# Fitting a nanobody to a helical surface of creatininase

This site on creatininase from Caldisericota poses a mixed chemical problem. Nonpolar side chains lie close to a histidine, positively charged groups and exposed backbone, so a binder has to cover the greasy parts while supplying partners for the polar atoms it cuts off from water. Here the binder is a nanobody with binding loops CDR1, CDR2 and CDR3. All structures and effects on binding described here come from computation, not from experiment.

Target sequence: METIKMSMAEIAEYLKTNSIIIIPIGAVEEHSKALPLGTDTLTTEAMAIELGKRTKRTVGPTISVGNCHSITFTFPGTMSISPVNIVNYLVDYLKSLYKDGFRRFLFVNGHGGNIAPLRCAIDTVVDVFENSRFSVGSWWLFEDLKDLYNNAGHAGRGEASMMLYLYPELVHKDMFTEEKRNIPYYYVSNDIVHQEITETGIINDGQESTAHLGRKLFEKSVEIYEKLLKELEE

Starting nanobody: QVQLVQSGGGLVQAGGSLRLSCAASVRNFGILIMGWYRQAPGKQRELVADIDDGGSTEYADSGKGRFTISRDNAKNTVYLQMNRLKPEDTAVYYCHALLAGGPAIDAWGQGTQVTVSS

Predicted structure:
Amino acid sequence: METIKMSMAEIAEYLKTNSIIIIPIGAVEEHSKALPLGTDTLTTEAMAIELGKRTKRTVGPTISVGNCHSITFTFPGTMSISPVNIVNYLVDYLKSLYKDGFRRFLFVNGHGGNIAPLRCAIDTVVDVFENSRFSVGSWWLFEDLKDLYNNAGHAGRGEASMMLYLYPELVHKDMFTEEKRNIPYYYVSNDIVHQEITETGIINDGQESTAHLGRKLFEKSVEIYEKLLKELEE
Amino acid sequence: QVQLVQSGGGLVQAGGSLRLSCAASVRNFGILIMGWYRQAPGKQRELVADIDDGGSTEYADSGKGRFTISRDNAKNTVYLQMNRLKPEDTAVYYCHALLAGGPAIDAWGQGTQVTVSS
């Protein structure tokens, strides 16, 4: 039940007995030559929609552009909103929901650069929101999935497999490349990213990706999100 | 608007073999996950095998080592070769076509009866 497809009367009826909303947030970010710029958004939105369908809960408008200021911003097609502006956007997004009676917020996050802004936005509202619970899920961080993908890096096997499951037409299998680099314990300015971090934007390649692995990762992620929703409902 | 037309079922003695076929009326057959499911009376429909766009296969434990799924993308057809059939393999078998994203496809064939006599 995506809120952008519901009338004001339908939202009001939902809120009589429900206070849960699922909030998909992704990014428009370089994902090598093999995967589309919208990989984070497309996979995360699909997870949120399936979760909303199984649980009969609302899904808020997808937040399609994330924080990609470091590392990938220097590659063609990456769009980024600064971290501070994402925090302010998320606070207003949450306030818009809170005023109507939403009180249980599950973020379905598709991008690592969003984790810090999401935490900051939650910390900004916890002092003024009443009787509210917030959860952030990032599928590649779920412990139960780690045995399935030993290569969960950017544009890696896990993301490629999910895209092969969900949107195989958008995957350019002949463009998978291998770039294995150790990530240093420091950050670099964007002028030296291509020399010190990555030439192609890949931390791990998408070789050995399959739609079967993608389905397994997708299904298990949604199952974990169902458990998180149950914990929020009390 | 995907049609899946199945053939190849019937009655067979235990230990015998059958080959099921499923022809798909779809433009982009090669990107689909194709599969076979079965449903015995009073049971839920369960996966038997499926095969993805790259040819990766998955099998349910009940048929592993006896059943082989394959696809011919030039003919838009998926096959299930069933060997060493047992009475417990008796069920209606359904072909399945899946494309999870975009304009989604989640289509089923009409079903074909497989009966394994002792």

Numbering runs sequentially along each chain rather than following an antibody scheme. Every change is in the nanobody, and each variant is built from and compared with the current lead, the best design up to that point.

## The loops around target H212 and Y165

What happens with S to I at position 56 and G to P at position 102? The pair is predicted to destabilize the complex. Binder S56 rests against target T210 and hydrogen bonds to target H212, while binder G102 only grazes target L166 and Y167. The variant cannot be placed reliably, so its contacts are unknown. Losing the serine hydroxyl or stiffening CDR3 with proline could each be responsible.

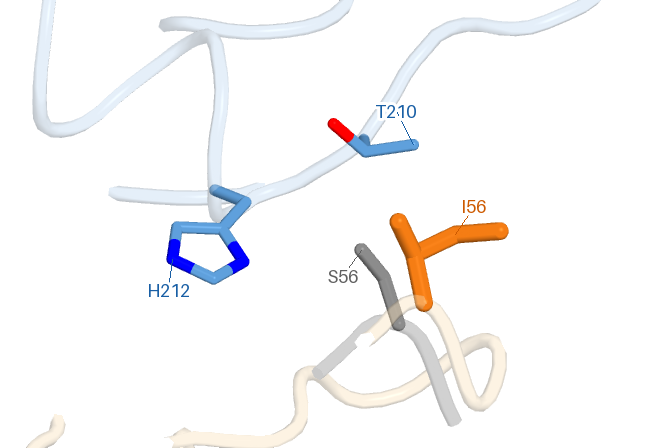
S to I at position 56 beside target T210 and H212, with the old side chain gray, the new one orange and target residues blue. Here and below, any dashes link polar atoms that lie close in one sampled model; the text goes by what most predictions agree on, which may be fewer bonds.

How does the nanobody respond to D to E at position 52, L to V at position 99 and G to D at position 101? This combination is computed to be unfavorable. Binder D52 hydrogen bonds to the backbone of target A211 and H212, binder L99 touches target P168, and binder G101 pairs its backbone with that of target L166. No dependable binding geometry emerges, and the three effects cannot be separated.

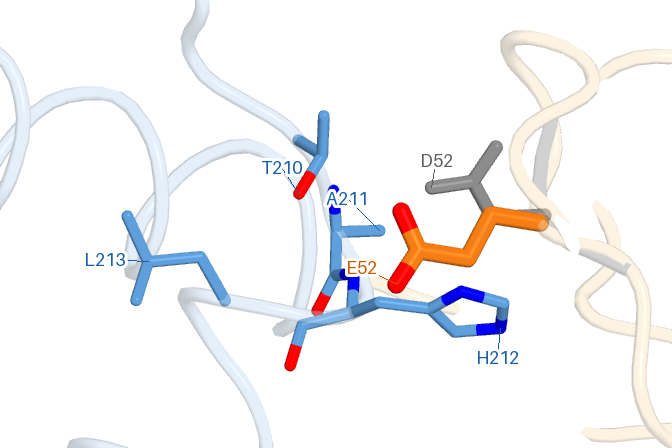
D to E at position 52, overlaid on the current lead's pose, near target T210, A211, H212 and L213.

What does I to Y at position 33 do? It is predicted to destabilize the complex. Binder I33, in CDR1, makes nonpolar contact with target Y165 and A211. The variant's placement is uncertain, but a long, rigid ring may fit this space less well than a branched aliphatic chain.

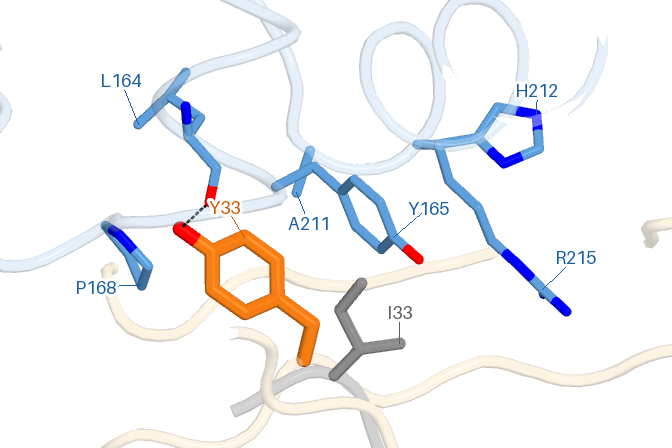
I to Y at position 33 among target Y165, P168, A211, H212 and R215.

What follows from D to L at position 52, D to T at position 53 and G to R at position 101? Together they are computed to be unfavorable. They remove the carboxylate that binder D52 offers to the target backbone and the one that binder D53 uses in a salt bridge with target K173, and they add a bulky cation near target L166. Without a trustworthy model of the variant, each remains a possible cause.

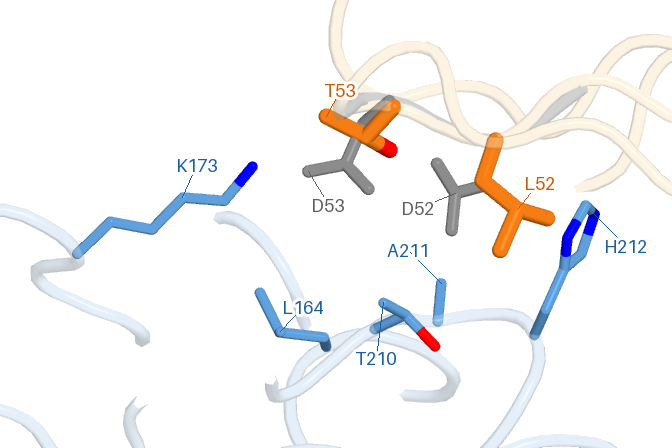
D to L at position 52 and D to T at position 53, overlaid on the current lead's pose, with target K173, A211 and H212.

And D to N at position 52 alone? The prediction is that it destabilizes the complex, so the starting design remains the current lead. Asparagine has nearly the shape of aspartate but no charge. Its contacts are unresolved, though the result suggests that the backbone at target A211 and H212 prefers a charged hydrogen bond acceptor.

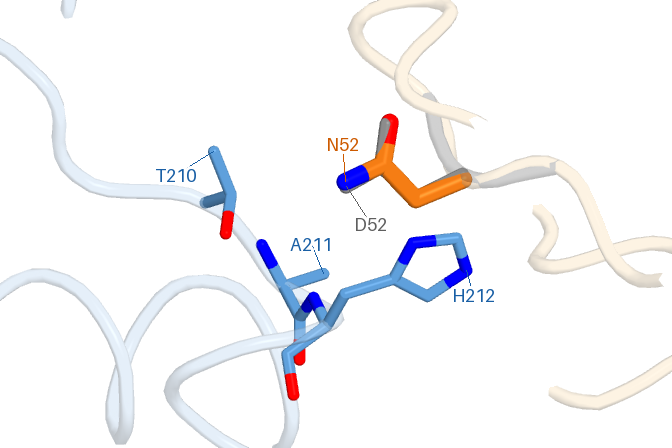
D to N at position 52, overlaid on the current lead's pose, beside target T210, A211 and H212.

## CDR3 and CDR1 along target Y165 to P168

What comes of A to G at position 100, G to I at position 102 and A to G at position 104? The set is predicted to stabilize the complex, and all three changes enter the current lead. Binder A100 leans on target Y165, whereas G100 only skims the surface. Binder I102 reaches target A46, L166 and F218, and position 104 has no lasting contact before or after.

Elsewhere, binder L32 meets target P168, binder I33 shifts from target Y165 to H212, and binder D53 takes over from D52 in bonding to the backbone of target A211. The glycines may let the loop settle differently, but this variant cannot assign credit to any one change.

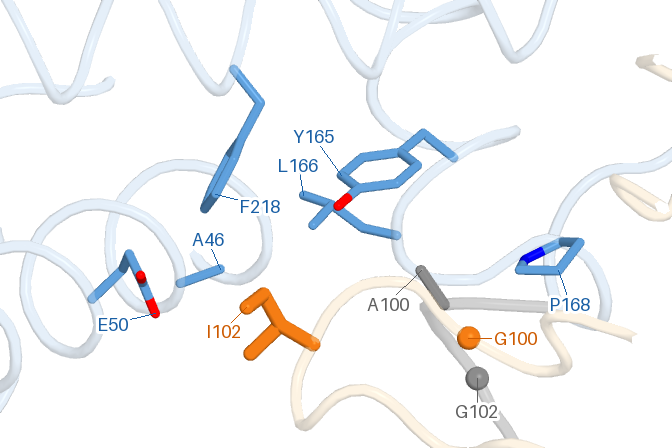
G to I at position 102 and A to G at position 100, with the old binder overlaid on the new pose, near target A46, Y165, L166 and F218.

How does L to F at position 32 fare? It is computed to be unfavorable. Binder L32 sits against target P168, while the phenylalanine finds no steady partner. Binder I33 and D50 gain some contact, but the salt bridge from binder E58 to target R215 disappears, as does a backbone hydrogen bond from binder G101 to target Y165. The ring may be nudging the whole nanobody out of position.

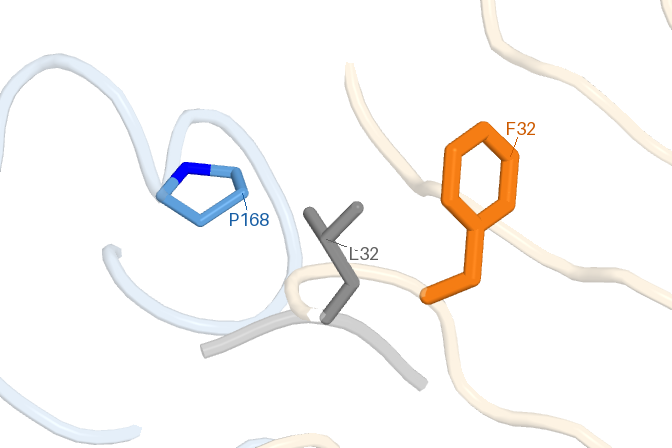
L to F at position 32 beside target P168.

What is the effect of G to M at position 101? Methionine is predicted to destabilize the complex. It keeps the glycine's backbone hydrogen bonds to target Y165 and L166 and adds side-chain contact with both, while binder I102 gains a backbone bond to target L166. These contacts do not explain the result, a reminder that extra contact need not improve a design.

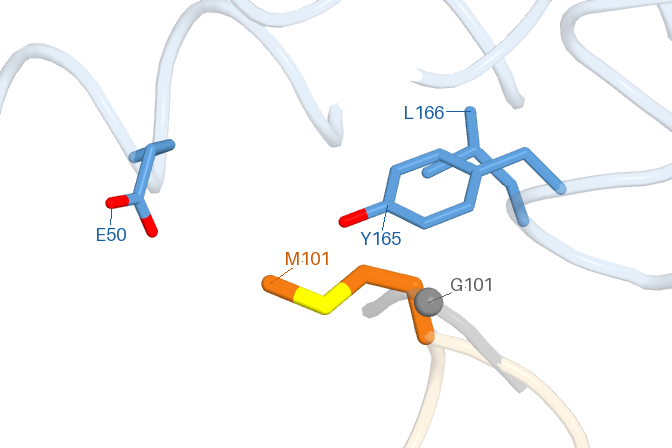
G to M at position 101 with target E50, Y165 and L166.

## The patches at target A211 and L166

What about D to Q at position 52 with G to F at position 100? This pair is computed to be strongly unfavorable. In the current lead, binder D52 hydrogen bonds to the backbone of target H212, and binder G100 brushes target Y165, L166 and P168. The variant has no well-defined placement. The lost charge may matter, as it seems to with asparagine, and the ring may crowd CDR3.

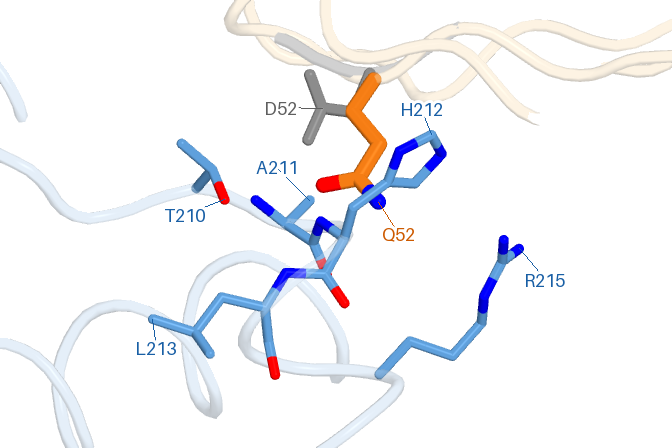
D to Q at position 52, overlaid on the current lead's pose, near target T210, A211, H212 and R215.

Where do D to E at position 52 and T to I at position 57 take the design? They are predicted to destabilize the complex. Like the aspartate, binder E52 bonds to the backbone of target H212, and it also reaches that of A211. Position 57 stays at the fringe of target H212. However, binder I31 loses target P168, and binder I33 loses target A211 and H212. One reading is that the longer acid holds CDR1 away from the surface, although its effect is not isolated.

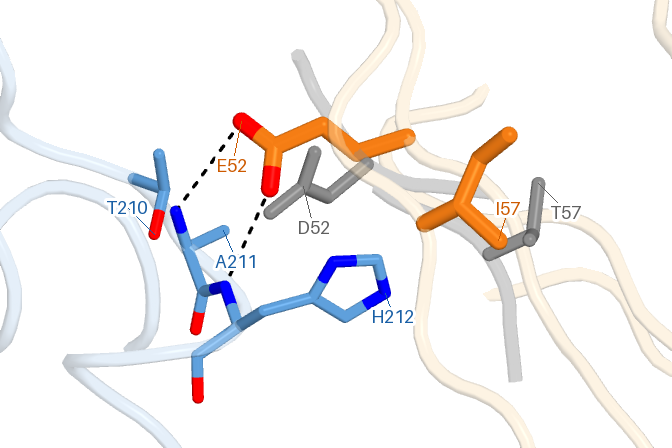
D to E at position 52 and T to I at position 57 beside target T210, A211 and H212.

What does I to G at position 102 bring? This change is computed to be favorable and is carried forward. The isoleucine's contacts with target A46, L166 and F218 give way to a backbone hydrogen bond with target L166, and binder P103 now lies against target Y167. Less bulk probably lets the loop approach more closely. The current lead now differs from the start only by its glycines at positions 100 and 104, so the earlier gain appears to come from one or both of them.

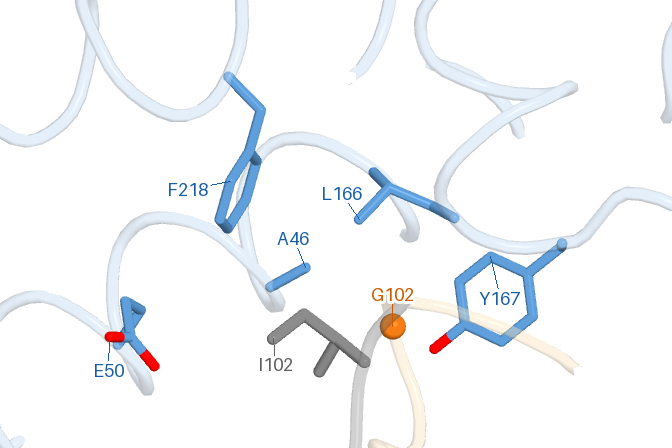
I to G at position 102 among target A46, L166, Y167 and F218.

## CDR1 and CDR2 facing target K173, H212 and R215

How does the interface take I to F at position 33? The change is predicted to destabilize the complex greatly. Binder I33 touches target A211 and H212, and phenylalanine keeps these while adding target Y165 and R215. The contacts alone do not account for the drop, but since tyrosine is also unfavorable here, an aromatic ring is probably too bulky.

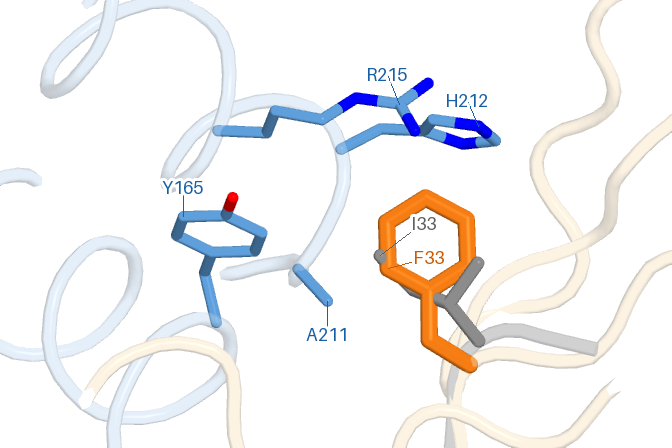
I to F at position 33 with target Y165, A211, H212 and R215.

What results from D to I at position 52, D to S at position 53 and G to N at position 101? The variant is computed to be highly unfavorable. In the current lead, binder D52 hydrogen bonds to target T210 and the H212 backbone, and binder D53 engages target K173 and the A211 backbone. Binder G101 bonds to the backbone of target Y165 and L166. The new contacts cannot be established, but losing both carboxylates is a plausible cause.

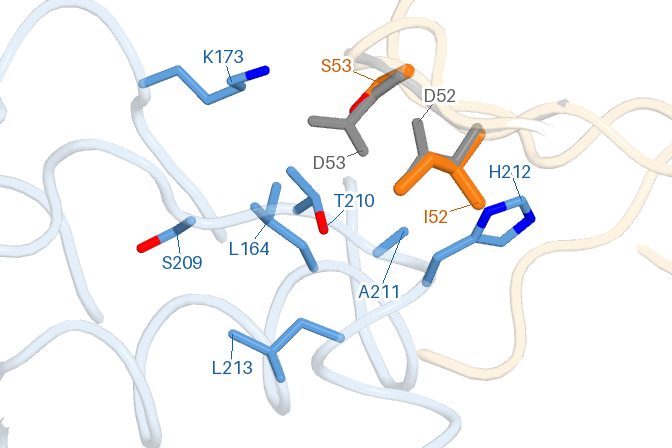
D to S at position 53 and D to I at position 52, overlaid on the current lead's pose, with target K173, T210, A211 and H212.

What if D to P at position 53 joins T to Y at position 57 and E to D at position 58? A large destabilization of the complex is predicted. Proline keeps neither the salt bridge to target K173 nor the bond to target A211, and neighboring binder D52 lets go of target T210. Position 57 still hardly meets target H212. Binder D58 retains the salt bridge to target R215 but no longer rests on H212. The losses around position 53 look the likeliest cause, though the other changes may contribute.

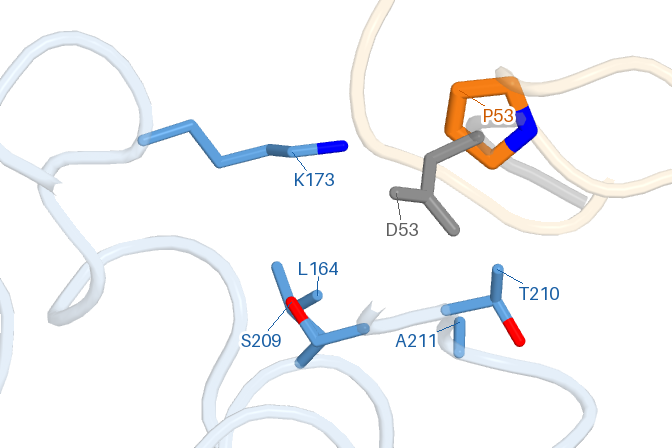
D to P at position 53 near target L164, K173, T210 and A211.

How does S to R at position 56 play out? It is computed to be very unfavorable. Binder S56 nestles against target H212 and hydrogen bonds to it through both backbone and side chain. The variant yields no reliable arrangement. Arginine may be too long for this spot, and its charge may sit poorly on a target surface that carries K173 and R215.

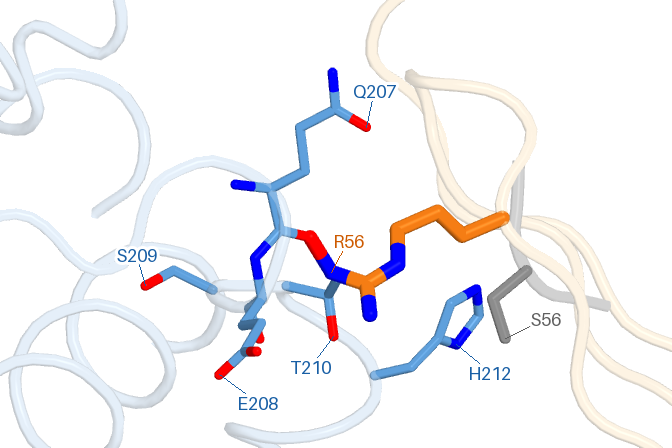
S to R at position 56 beside target Q207, E208, S209, T210 and H212.

What is the outcome of I to L at position 33, S to Y at position 56 and E to F at position 58? These are predicted to destabilize the complex severely. All three original residues touch target H212, and binder E58 also pairs with target R215. Where the replacements sit is unclear, but large rings could crowd the histidine, and phenylalanine cannot form the salt bridge.

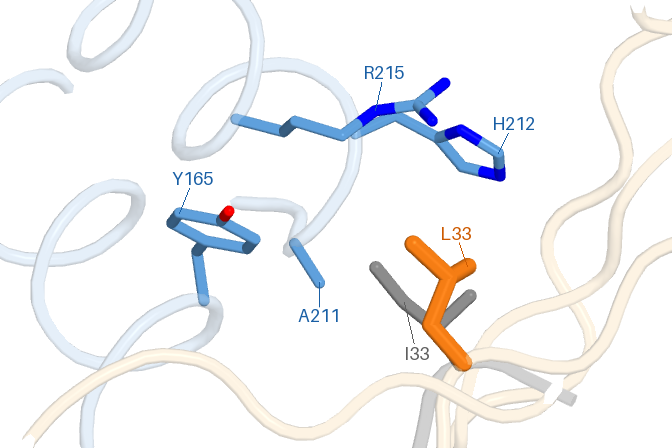
I to L at position 33 with target Y165, A211, H212 and R215.

## The CDR3 backbone beside target L166 and Y167

What happens with G to A at position 101 and G to A at position 102? The pair is computed to be favorable, and both changes join the current lead. The alanines preserve the glycines' backbone hydrogen bonds. Binder A101 adds contact with target Y165 and L166, and binder A102 with target L166 and Y167. Methyl groups seem small enough to fill space without displacing the loop, though neither change is tested alone.

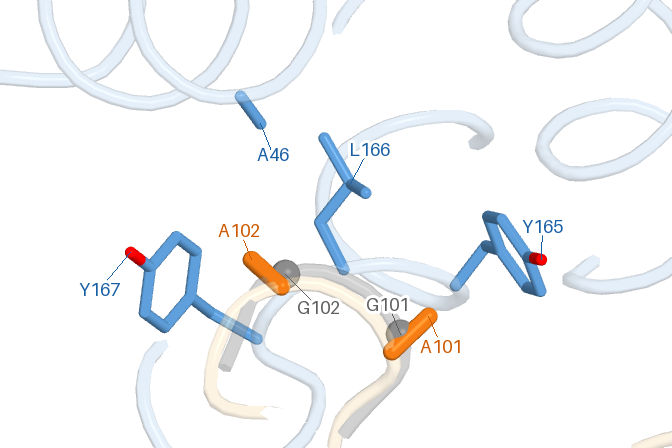
G to A at positions 101 and 102 among target A46, Y165, L166 and Y167.

## The whole interface

This last variant is the best overall and is computed to be far more favorable than the start. It carries A to G at positions 100 and 104, and G to A at positions 101 and 102.

Final nanobody: QVQLVQSGGGLVQAGGSLRLSCAASVRNFGILIMGWYRQAPGKQRELVADIDDGGSTEYADSGKGRFTISRDNAKNTVYLQMNRLKPEDTAVYYCHALLGAAPGIDAWGQGTQVTVSS

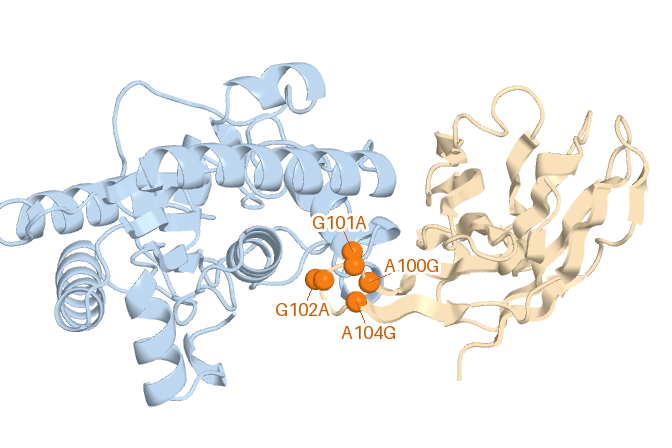
The final complex, with the target pale blue, the binder pale orange and side chains that differ from the start as orange spheres.

The predictions favor an acidic, polar CDR2. Binder D50 and E58 pair with target R215, binder D53 pairs with target K173, and binder D52 and S56 hydrogen bond around target H212. Position 52 appears to need a short, charged acceptor and position 56 a small polar side chain, as every variant that replaces either is computed to be unfavorable.

In CDR1, they favor aliphatic side chains, with binder I31 and L32 on target P168 and binder I33 against target A211 and H212. In CDR3, they favor glycine at one or both of positions 100 and 104, and alanines at 101 and 102 that bond to the target backbone, flanked by binder L98 on target Y165 and binder P103 on target Y167. They argue against aromatic rings at positions 32 and 33, bulky side chains at 56, 101 and 102, and removal of the CDR2 carboxylates.